User: How does a small protein grip a surface where acidic side chains surround exposed hydrophobic and aromatic ones? The site is on TsaE, a tRNA threonylcarbamoyladenosine biosynthesis protein from Negativicutes, and the binder has 91 residues.

Target: MFTCMTSSPEETVHLAELVGQKIREGTVLCLEGDLGAGKTLFVQSLAHTLGVEGEVTSPTFNLMNVYEGICRIYHFDLYRLETEEELEDIGFYEYTEEPEGIVVIEWPDKFPESLPEDYVKISIERTGETENSRRFMFSCAGEKYQEFIKELETFVHTSH

Starting binder: GPPRLLVLKVPNSQVEELVEFVRSEFPDYEVEEERRYSKKTKKTKGIAYVKNSKGKIVLVIQNIVPEGEAEPFEEYKRKIREQLEADRRAQ

A model of the two together, with the target as the first chain:
């Protein structure tokens, strides 16, 4: 687990670009943060670093979007879902159990028992120092991504 | 201008028939199908990627709509036709 701070949207874009340079196919990424924390900006920057062209938006009403970059990116937003049956109906388990591209999950805590055993977690919170200040916390569940988190920490700290 | 990619969200029950519609009416487009299995649900679900002659994905048909929120099948066909005809003109 490690943290880093951003003080502007441009720094958040840069952080997402660094993550995008290291993230691999088969990654499940859980993205936490309140409305307005910067989740959409982060996902946009990550997806564009991975070669996605065109619009990247949170699929709050669509439930999932698919982007074509250097690999496929499956972007879920669980905010509007109320039951596990709805989660099954949208194909959530089919995409997260053995991911072949990159899976991004917004609002993962809506269904904590339905998350896969292994995932990367990025939590974004406002710090209150300025309107644009954010704290990013990088962690993981399970063993699969522990080395990725260590490699990412080194890469982020040496790329300033 | 028209969107370069349409992600069409449909109930699982309609994916196969919509893929057949695309293959029949737009044979110049390539359809790549993918199936995904879940150990938790014991179900296999399908998704289809529709590529133009340049190899670009311009339509995705995926099973992300609950069955109770399905639109009429003819409405999904209309959206597909609009998207692929617009892509053909843009090429």
């Amino acid at each position: 687990m490690f943290t880093c701070m951003t003080s502007s949207p441009e720094e958040t874009v840069h952080l997402a670009e660094l993550v995008g340079q290291k993230i691999r196919e088969g990654t499940v990424l859980c993205l936490e943060g309140d409305l307005g924390a910067g989740k959409t900006l982060f996902v946009q920057s990550l997806a564009h670093t991975l070669g996605v062209e065109g619009e990247v938006t949170s699929p709050t009403f669509n439930l999932m979007n698919v982007y074509e970059g250097i690999c496929r990116i499956y972007h879920f937003d669980l905010y509007r879902l109320e039951t596990e049956e709805e989660l099954e109906d949208i194909g959530f388990y089919e995409y997260t159990e053995e991911p072949e591209g990159i899976v991004v999950i917004e609002w993962p805590d809506k269904f904590p028992e339905s998350l896969p055993e292994d995932y990367v977690k990025i939590s974004i919170e406002r710090t209150g120092e300025t309107e644009n200040s954010r704290r990013f916390m990088f962690s993981c569940a399970g063993e699969k991504y522990q080395e990725f988190i260590k490699e990412l920490e080194t890469f982020v700290h040496t790329s300033h | 201008g028209p969107p370069r990619l349409l992600v069409l969200k449909v109930p699982n029950s309609q994916v196969e028939e919509l893929v057949e519609f695309v293959r029949s009416e737009f044979p110049d487009y390539e359809v790549e199908e993918e199936r995904r299995y879940s150990k938790k649900t014991k179900k296999t679900k399908g998704i289809a990627y529709v590529k133009n002659s340049k190899g670009k994905i311009v339509l995705v048909i995926q099973n992300i709509v609950p069955e109770g929120e399905a639109e009429p099948f003819e409405e999904y066909k209309r959206k597909i036709r609009e998207q692929l005809e617009a892509d053909r003109r843009a090429q």

Expert: It has to cover nonpolar surface while leaving charged groups either water or a partner. This binder approaches with its strands and loops. Every structure and outcome here is computed rather than measured. Each design is compared with the template, the best design so far.

User: What do K9R and K43R do?

Expert: Together they far outperform the start in silico and become the template. On strand 1, K9 touches target N62 and hydrogen-bonds to the M64 backbone, whereas R9 lies against target I90. Position 43 has no firm contact either way. Binder L5 gains target N62, N65 and V66 while binder T41 loses contacts, suggesting a shifted pose that neither mutation can claim alone.

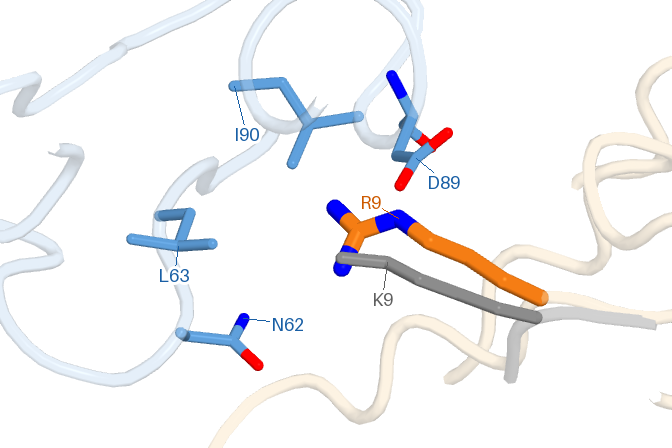
K9R near target N62, L63, D89 and I90 (blue), old side chain gray and new orange, with the old binder overlaid on the new pose. Dashes in these pictures mark polar contacts in a single prediction; only those that persist from model to model count as bonds in the text.

User: What about L5S?

Expert: It underperforms the template in silico. This loop leucine rests against target N65 and V66, and its backbone hydrogen-bonds to target N62. Serine only grazes them, so leucine's bulk probably seats the loop.

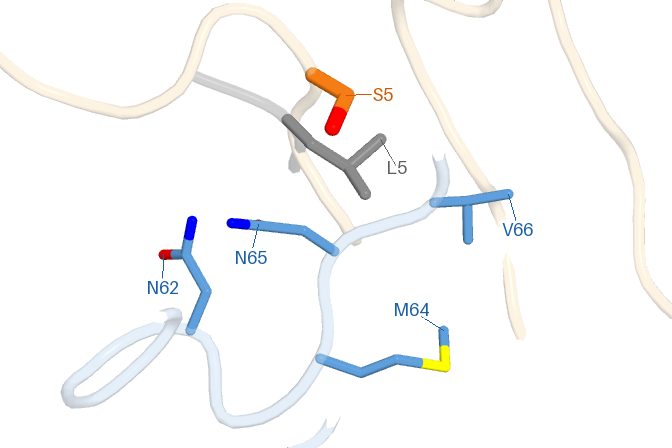
L5S beside target N62, M64, N65 and V66.

User: And R4P with V7L?

Expert: This design outperforms the template in silico, and both mutations carry forward. Loop residue R4 has no stable partner, but proline meets target N62. On strand 1, V7 skims target N62 and M64, while the longer leucine reaches target I90. Either contact could explain the gain.

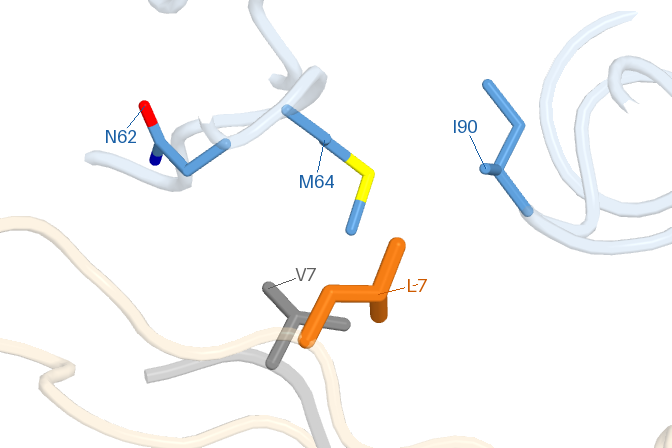
V7L with target N62, M64 and I90.

User: How does E34I fare?

Expert: In silico it underperforms by a wide margin. The strand 2 glutamate sits near the like charge of target E100, and isoleucine makes no lasting contact. Binder L5 and L7 lose target V66 and I90, but the local contacts don't explain why.

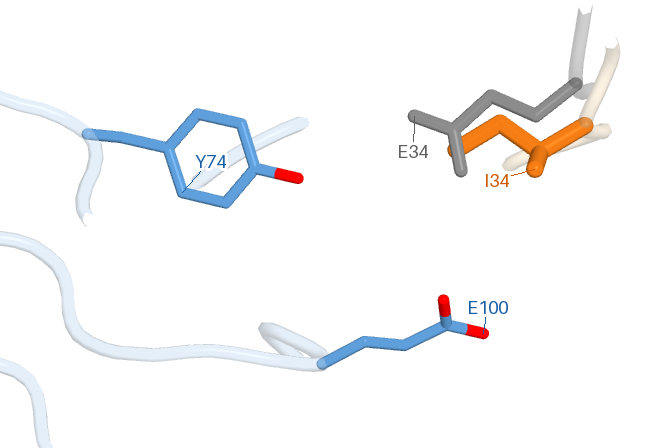
E34I near target Y74 and E100.

User: What happens with Q62L?

Expert: It outperforms the template in silico and replaces it. On strand 4, glutamine hydrogen-bonds to target Y95 and the I90 backbone. Leucine trades those bonds for packing against target I90, suggesting that this patch favors nonpolar cover.

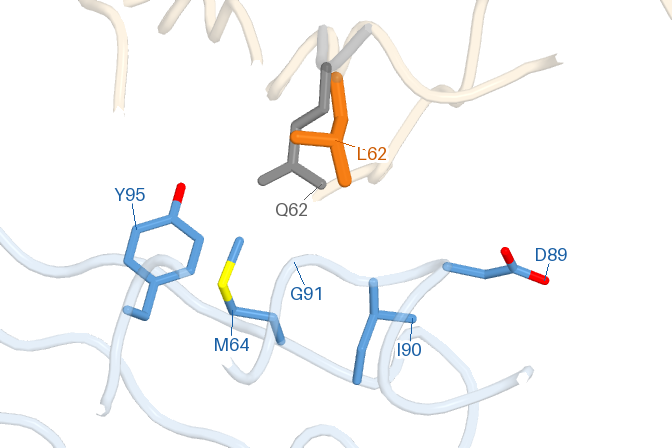
Q62L among target M64, I90 and Y95.

User: Then E17A with L62E?

Expert: The pair underperforms in silico. Position 17, on helix 1, has no steady contact before or after. Binder E62 gives up target I90 and hydrogen-bonds to target Y95, much like the glutamine. A charge beside this nonpolar patch is the likelier cost, though it isn't isolated.

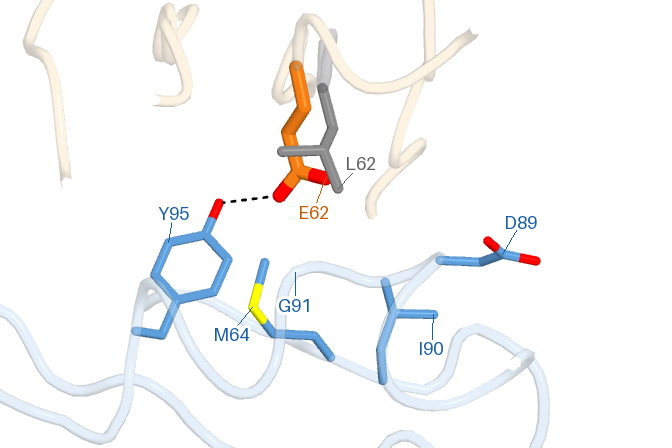
L62E among target M64, D89, I90 and Y95.

User: What does K45V do?

Expert: Valine outperforms lysine in silico and joins the template. This strand 3 position loses its salt bridge to target E94 but still lies against it. Binder R43 now pairs with that glutamate and hydrogen-bonds to the target E88 backbone, so the shorter side chain may make room for the arginine.

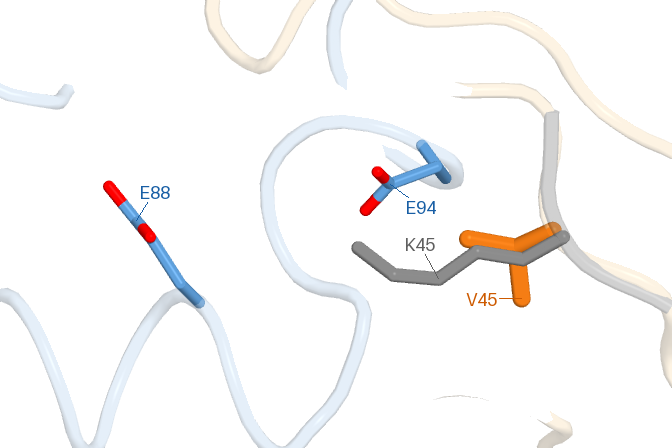
K45V beside target E88 and E94.

User: How about R9L plus E32D?

Expert: They match the template in silico, so it stays. Binder R9 by now rests on target D89, which leucine only brushes. On strand 2, aspartate keeps the salt bridge to target R72 without approaching target E68. Both changes may be minor, or they may cancel.

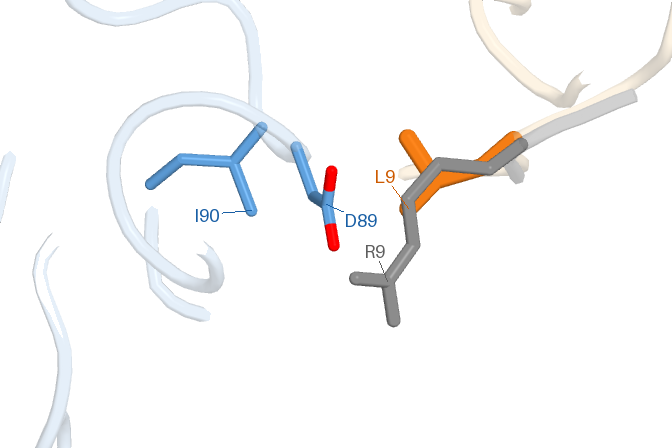
R9L near target D89 and I90.

User: And R43A with I57Q?

Expert: That design underperforms in silico. Alanine forfeits the arginine's bonds to target E88 and E94. Loop residue I57 spans target V66, E68 and R72, whereas glutamine adds a hydrogen bond to E68 but leaves R72. Binder K51 also loses its salt bridge to target E68, so the cause is ambiguous.

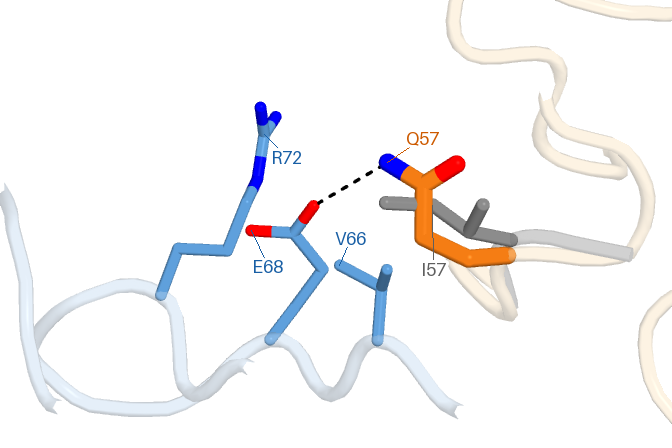
I57Q with target V66, E68 and R72.

User: What comes of L5N and V60F?

Expert: They underperform heavily in silico. Asparagine hydrogen-bonds to target N62 and N65 but lacks leucine's packing. On strand 4, phenylalanine keeps valine's contact with target M64 and adds V66. Losing leucine plausibly hurts, as in L5S, and the bulky ring may contribute.

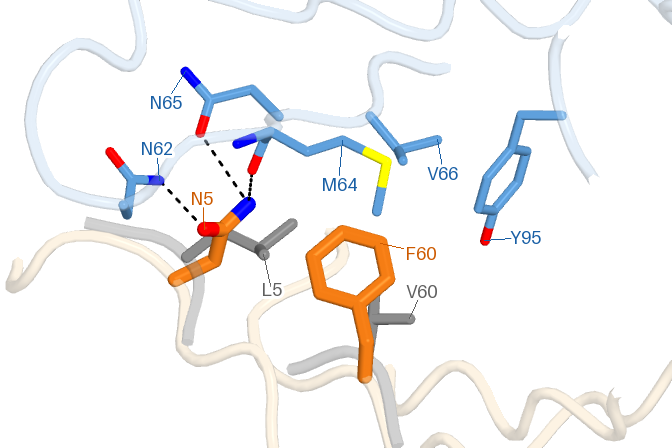
L5N and V60F near target N62, M64, N65 and V66.

User: How does R36N compare?

Expert: Asparagine underperforms arginine in silico. From strand 2, R36 hydrogen-bonds to target Y74 and lies along E94 and Y95. Asparagine contacts only target E94, bonding to its backbone, and seems too short to reach the tyrosines.

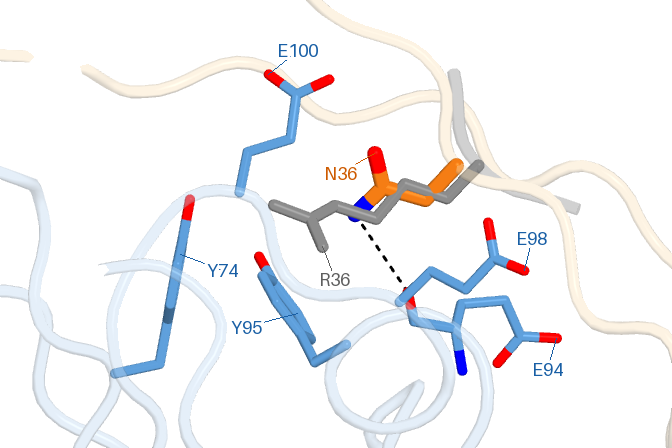
R36N with target Y74, E94 and Y95.

User: What about Y49V?

Expert: In silico, the design underperforms the template. The strand 3 tyrosine nestles against target Y74 and Y95 and hydrogen-bonds to the latter. Valine merely grazes target R72, so the missing ring and hydroxyl probably account for the drop.

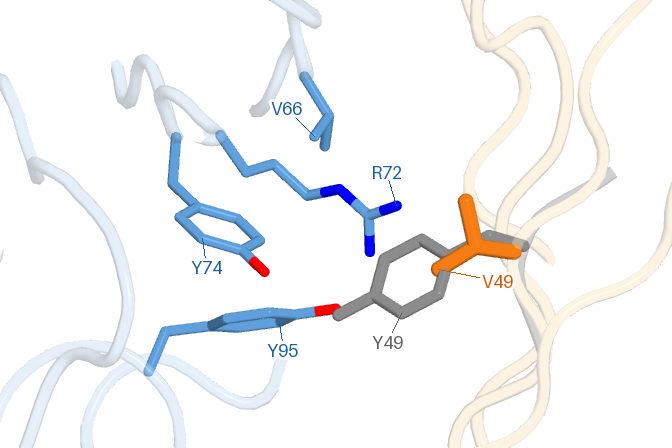
Y49V among target V66, R72, Y74 and Y95.

User: And L7Y?

Expert: It underperforms in silico. Tyrosine keeps leucine's contact with target I90, bonds to its backbone and adds target M64. However, binder V60 and L62 lose their hold on those same residues, as though the ring displaces its neighbors.

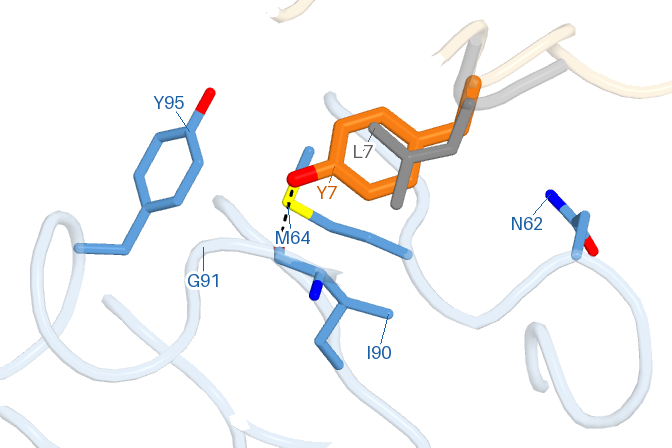
L7Y near target M64, I90 and Y95.

User: What do E32D and Y37I do together?

Expert: They run level with the template in silico and aren't retained. Aspartate again preserves the salt bridge to target R72. Position 37, on strand 2, hardly reaches the target with either side chain, which may explain its tolerance.

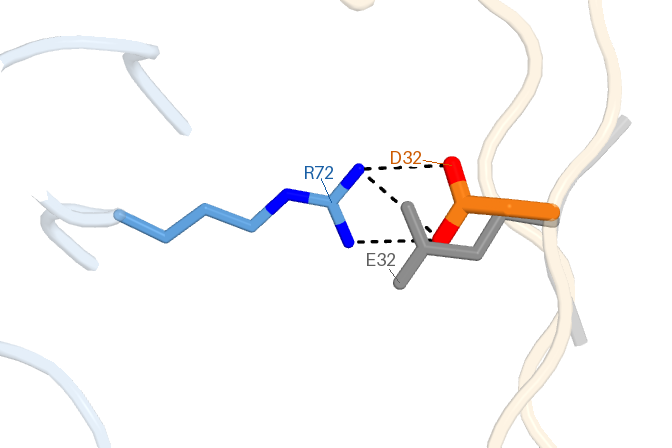
E32D beside target R72.

User: How about R36M with I47H?

Expert: This combination greatly underperforms in silico. Methionine still lies along target E94 and Y95 but loses the hydrogen bond to Y74. On strand 3, I47 touches target Y95, and histidine adds a hydrogen bond there. The lost arginine, the added polarity or both could be responsible.

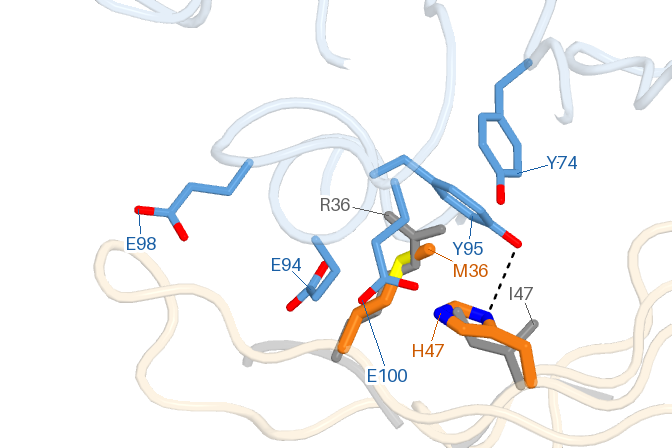
R36M and I47H with target Y74, E94 and Y95.

User: What happens with K39R?

Expert: It ties in silico, and the template keeps lysine. Either residue bonds to target E97 through the loop backbone, so the side chain probably matters little.

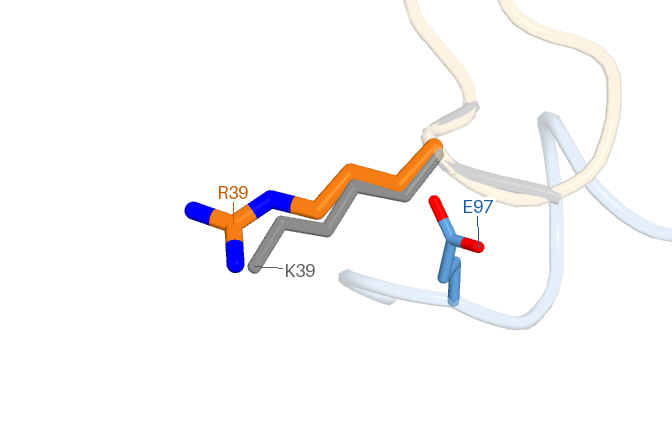
K39R beside target E97.

User: And I47R with K51N?

Expert: The design underperforms sharply in silico. Arginine at 47 adds a hydrogen bond to target Y95, but binder R36 loses target Y74 and Y95, perhaps repelled by the new charge. Further along strand 3, asparagine drops K51's salt bridge to target E68. These effects can't be separated.

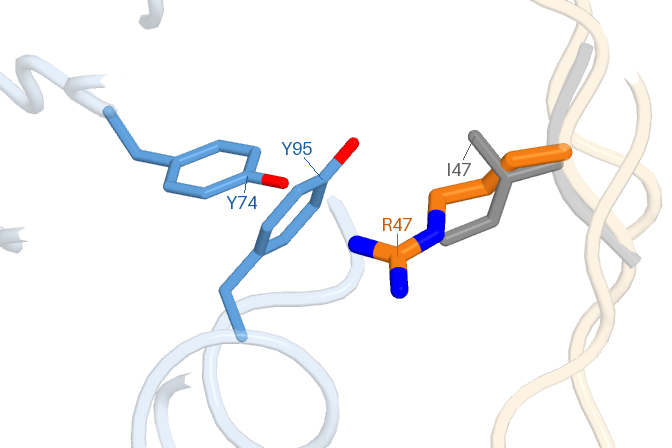
I47R near target Y74 and Y95.

User: What about L7V with I64F?

Expert: In silico they strongly underperform. Valine touches target M64 instead of I90, and binder L5 loses target V66. Loop residue I64 meets target D89, while phenylalanine spreads onto G91 and E94 as well. Uncovering target I90 or pressing a ring against acidic residues could each be costly.

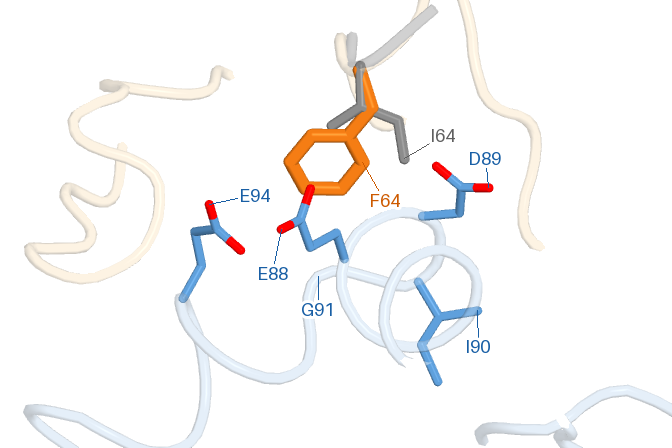
I64F among target D89, I90, G91 and E94.

User: Which design is best overall?

Expert: The template carrying R4P, V7L, K9R, K43R, K45V and Q62L. It far outperforms the start in silico, and its interface is predicted with confidence.

Final binder: GPPPLLLLRVPNSQVEELVEFVRSEFPDYEVEEERRYSKKTKRTVGIAYVKNSKGKIVLVILNIVPEGEAEPFEEYKRKIREQLEADRRAQ

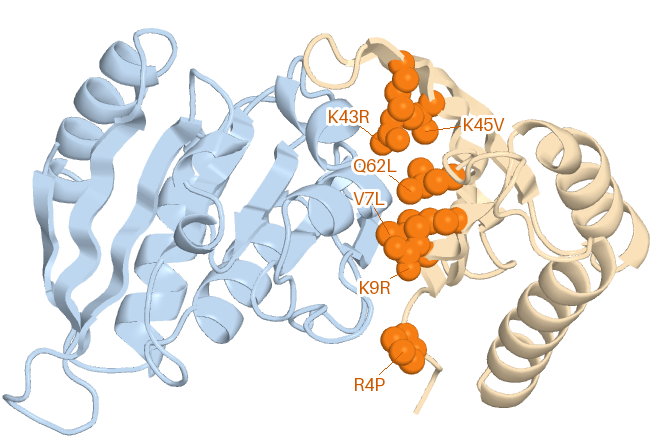
The final complex, target pale blue and binder pale orange, with side chains that differ from the start as orange spheres.

User: So what does this target want from a binder?

Expert: The predictions favor medium-sized aliphatic side chains over its nonpolar surface: binder L5 on target V66, L7 and L62 on target I90, and probably V60 on target M64 and I47 on target Y95. Against target Y74 and Y95, they favor residues that both pack and hydrogen-bond, namely binder R36 and Y49.

Among the charges, the favored design pairs binder R43 with target E94, beside a small V45, and binder K51 with target E68. Either acid at binder position 32 appears to suit target R72, and binder E34 is preferred to isoleucine despite a nearby like charge. Binder positions 37 and 39 seem tolerant of the mutations tried.

The predictions argue against polar residues at binder position 5 or 62, short ones at 36 or 49, and tyrosine at 7. On paired mutations only, they also disfavor polarity at 47 and phenylalanine at 60 or 64. An added hydrogen bond is not expected to repay the loss of close nonpolar packing here.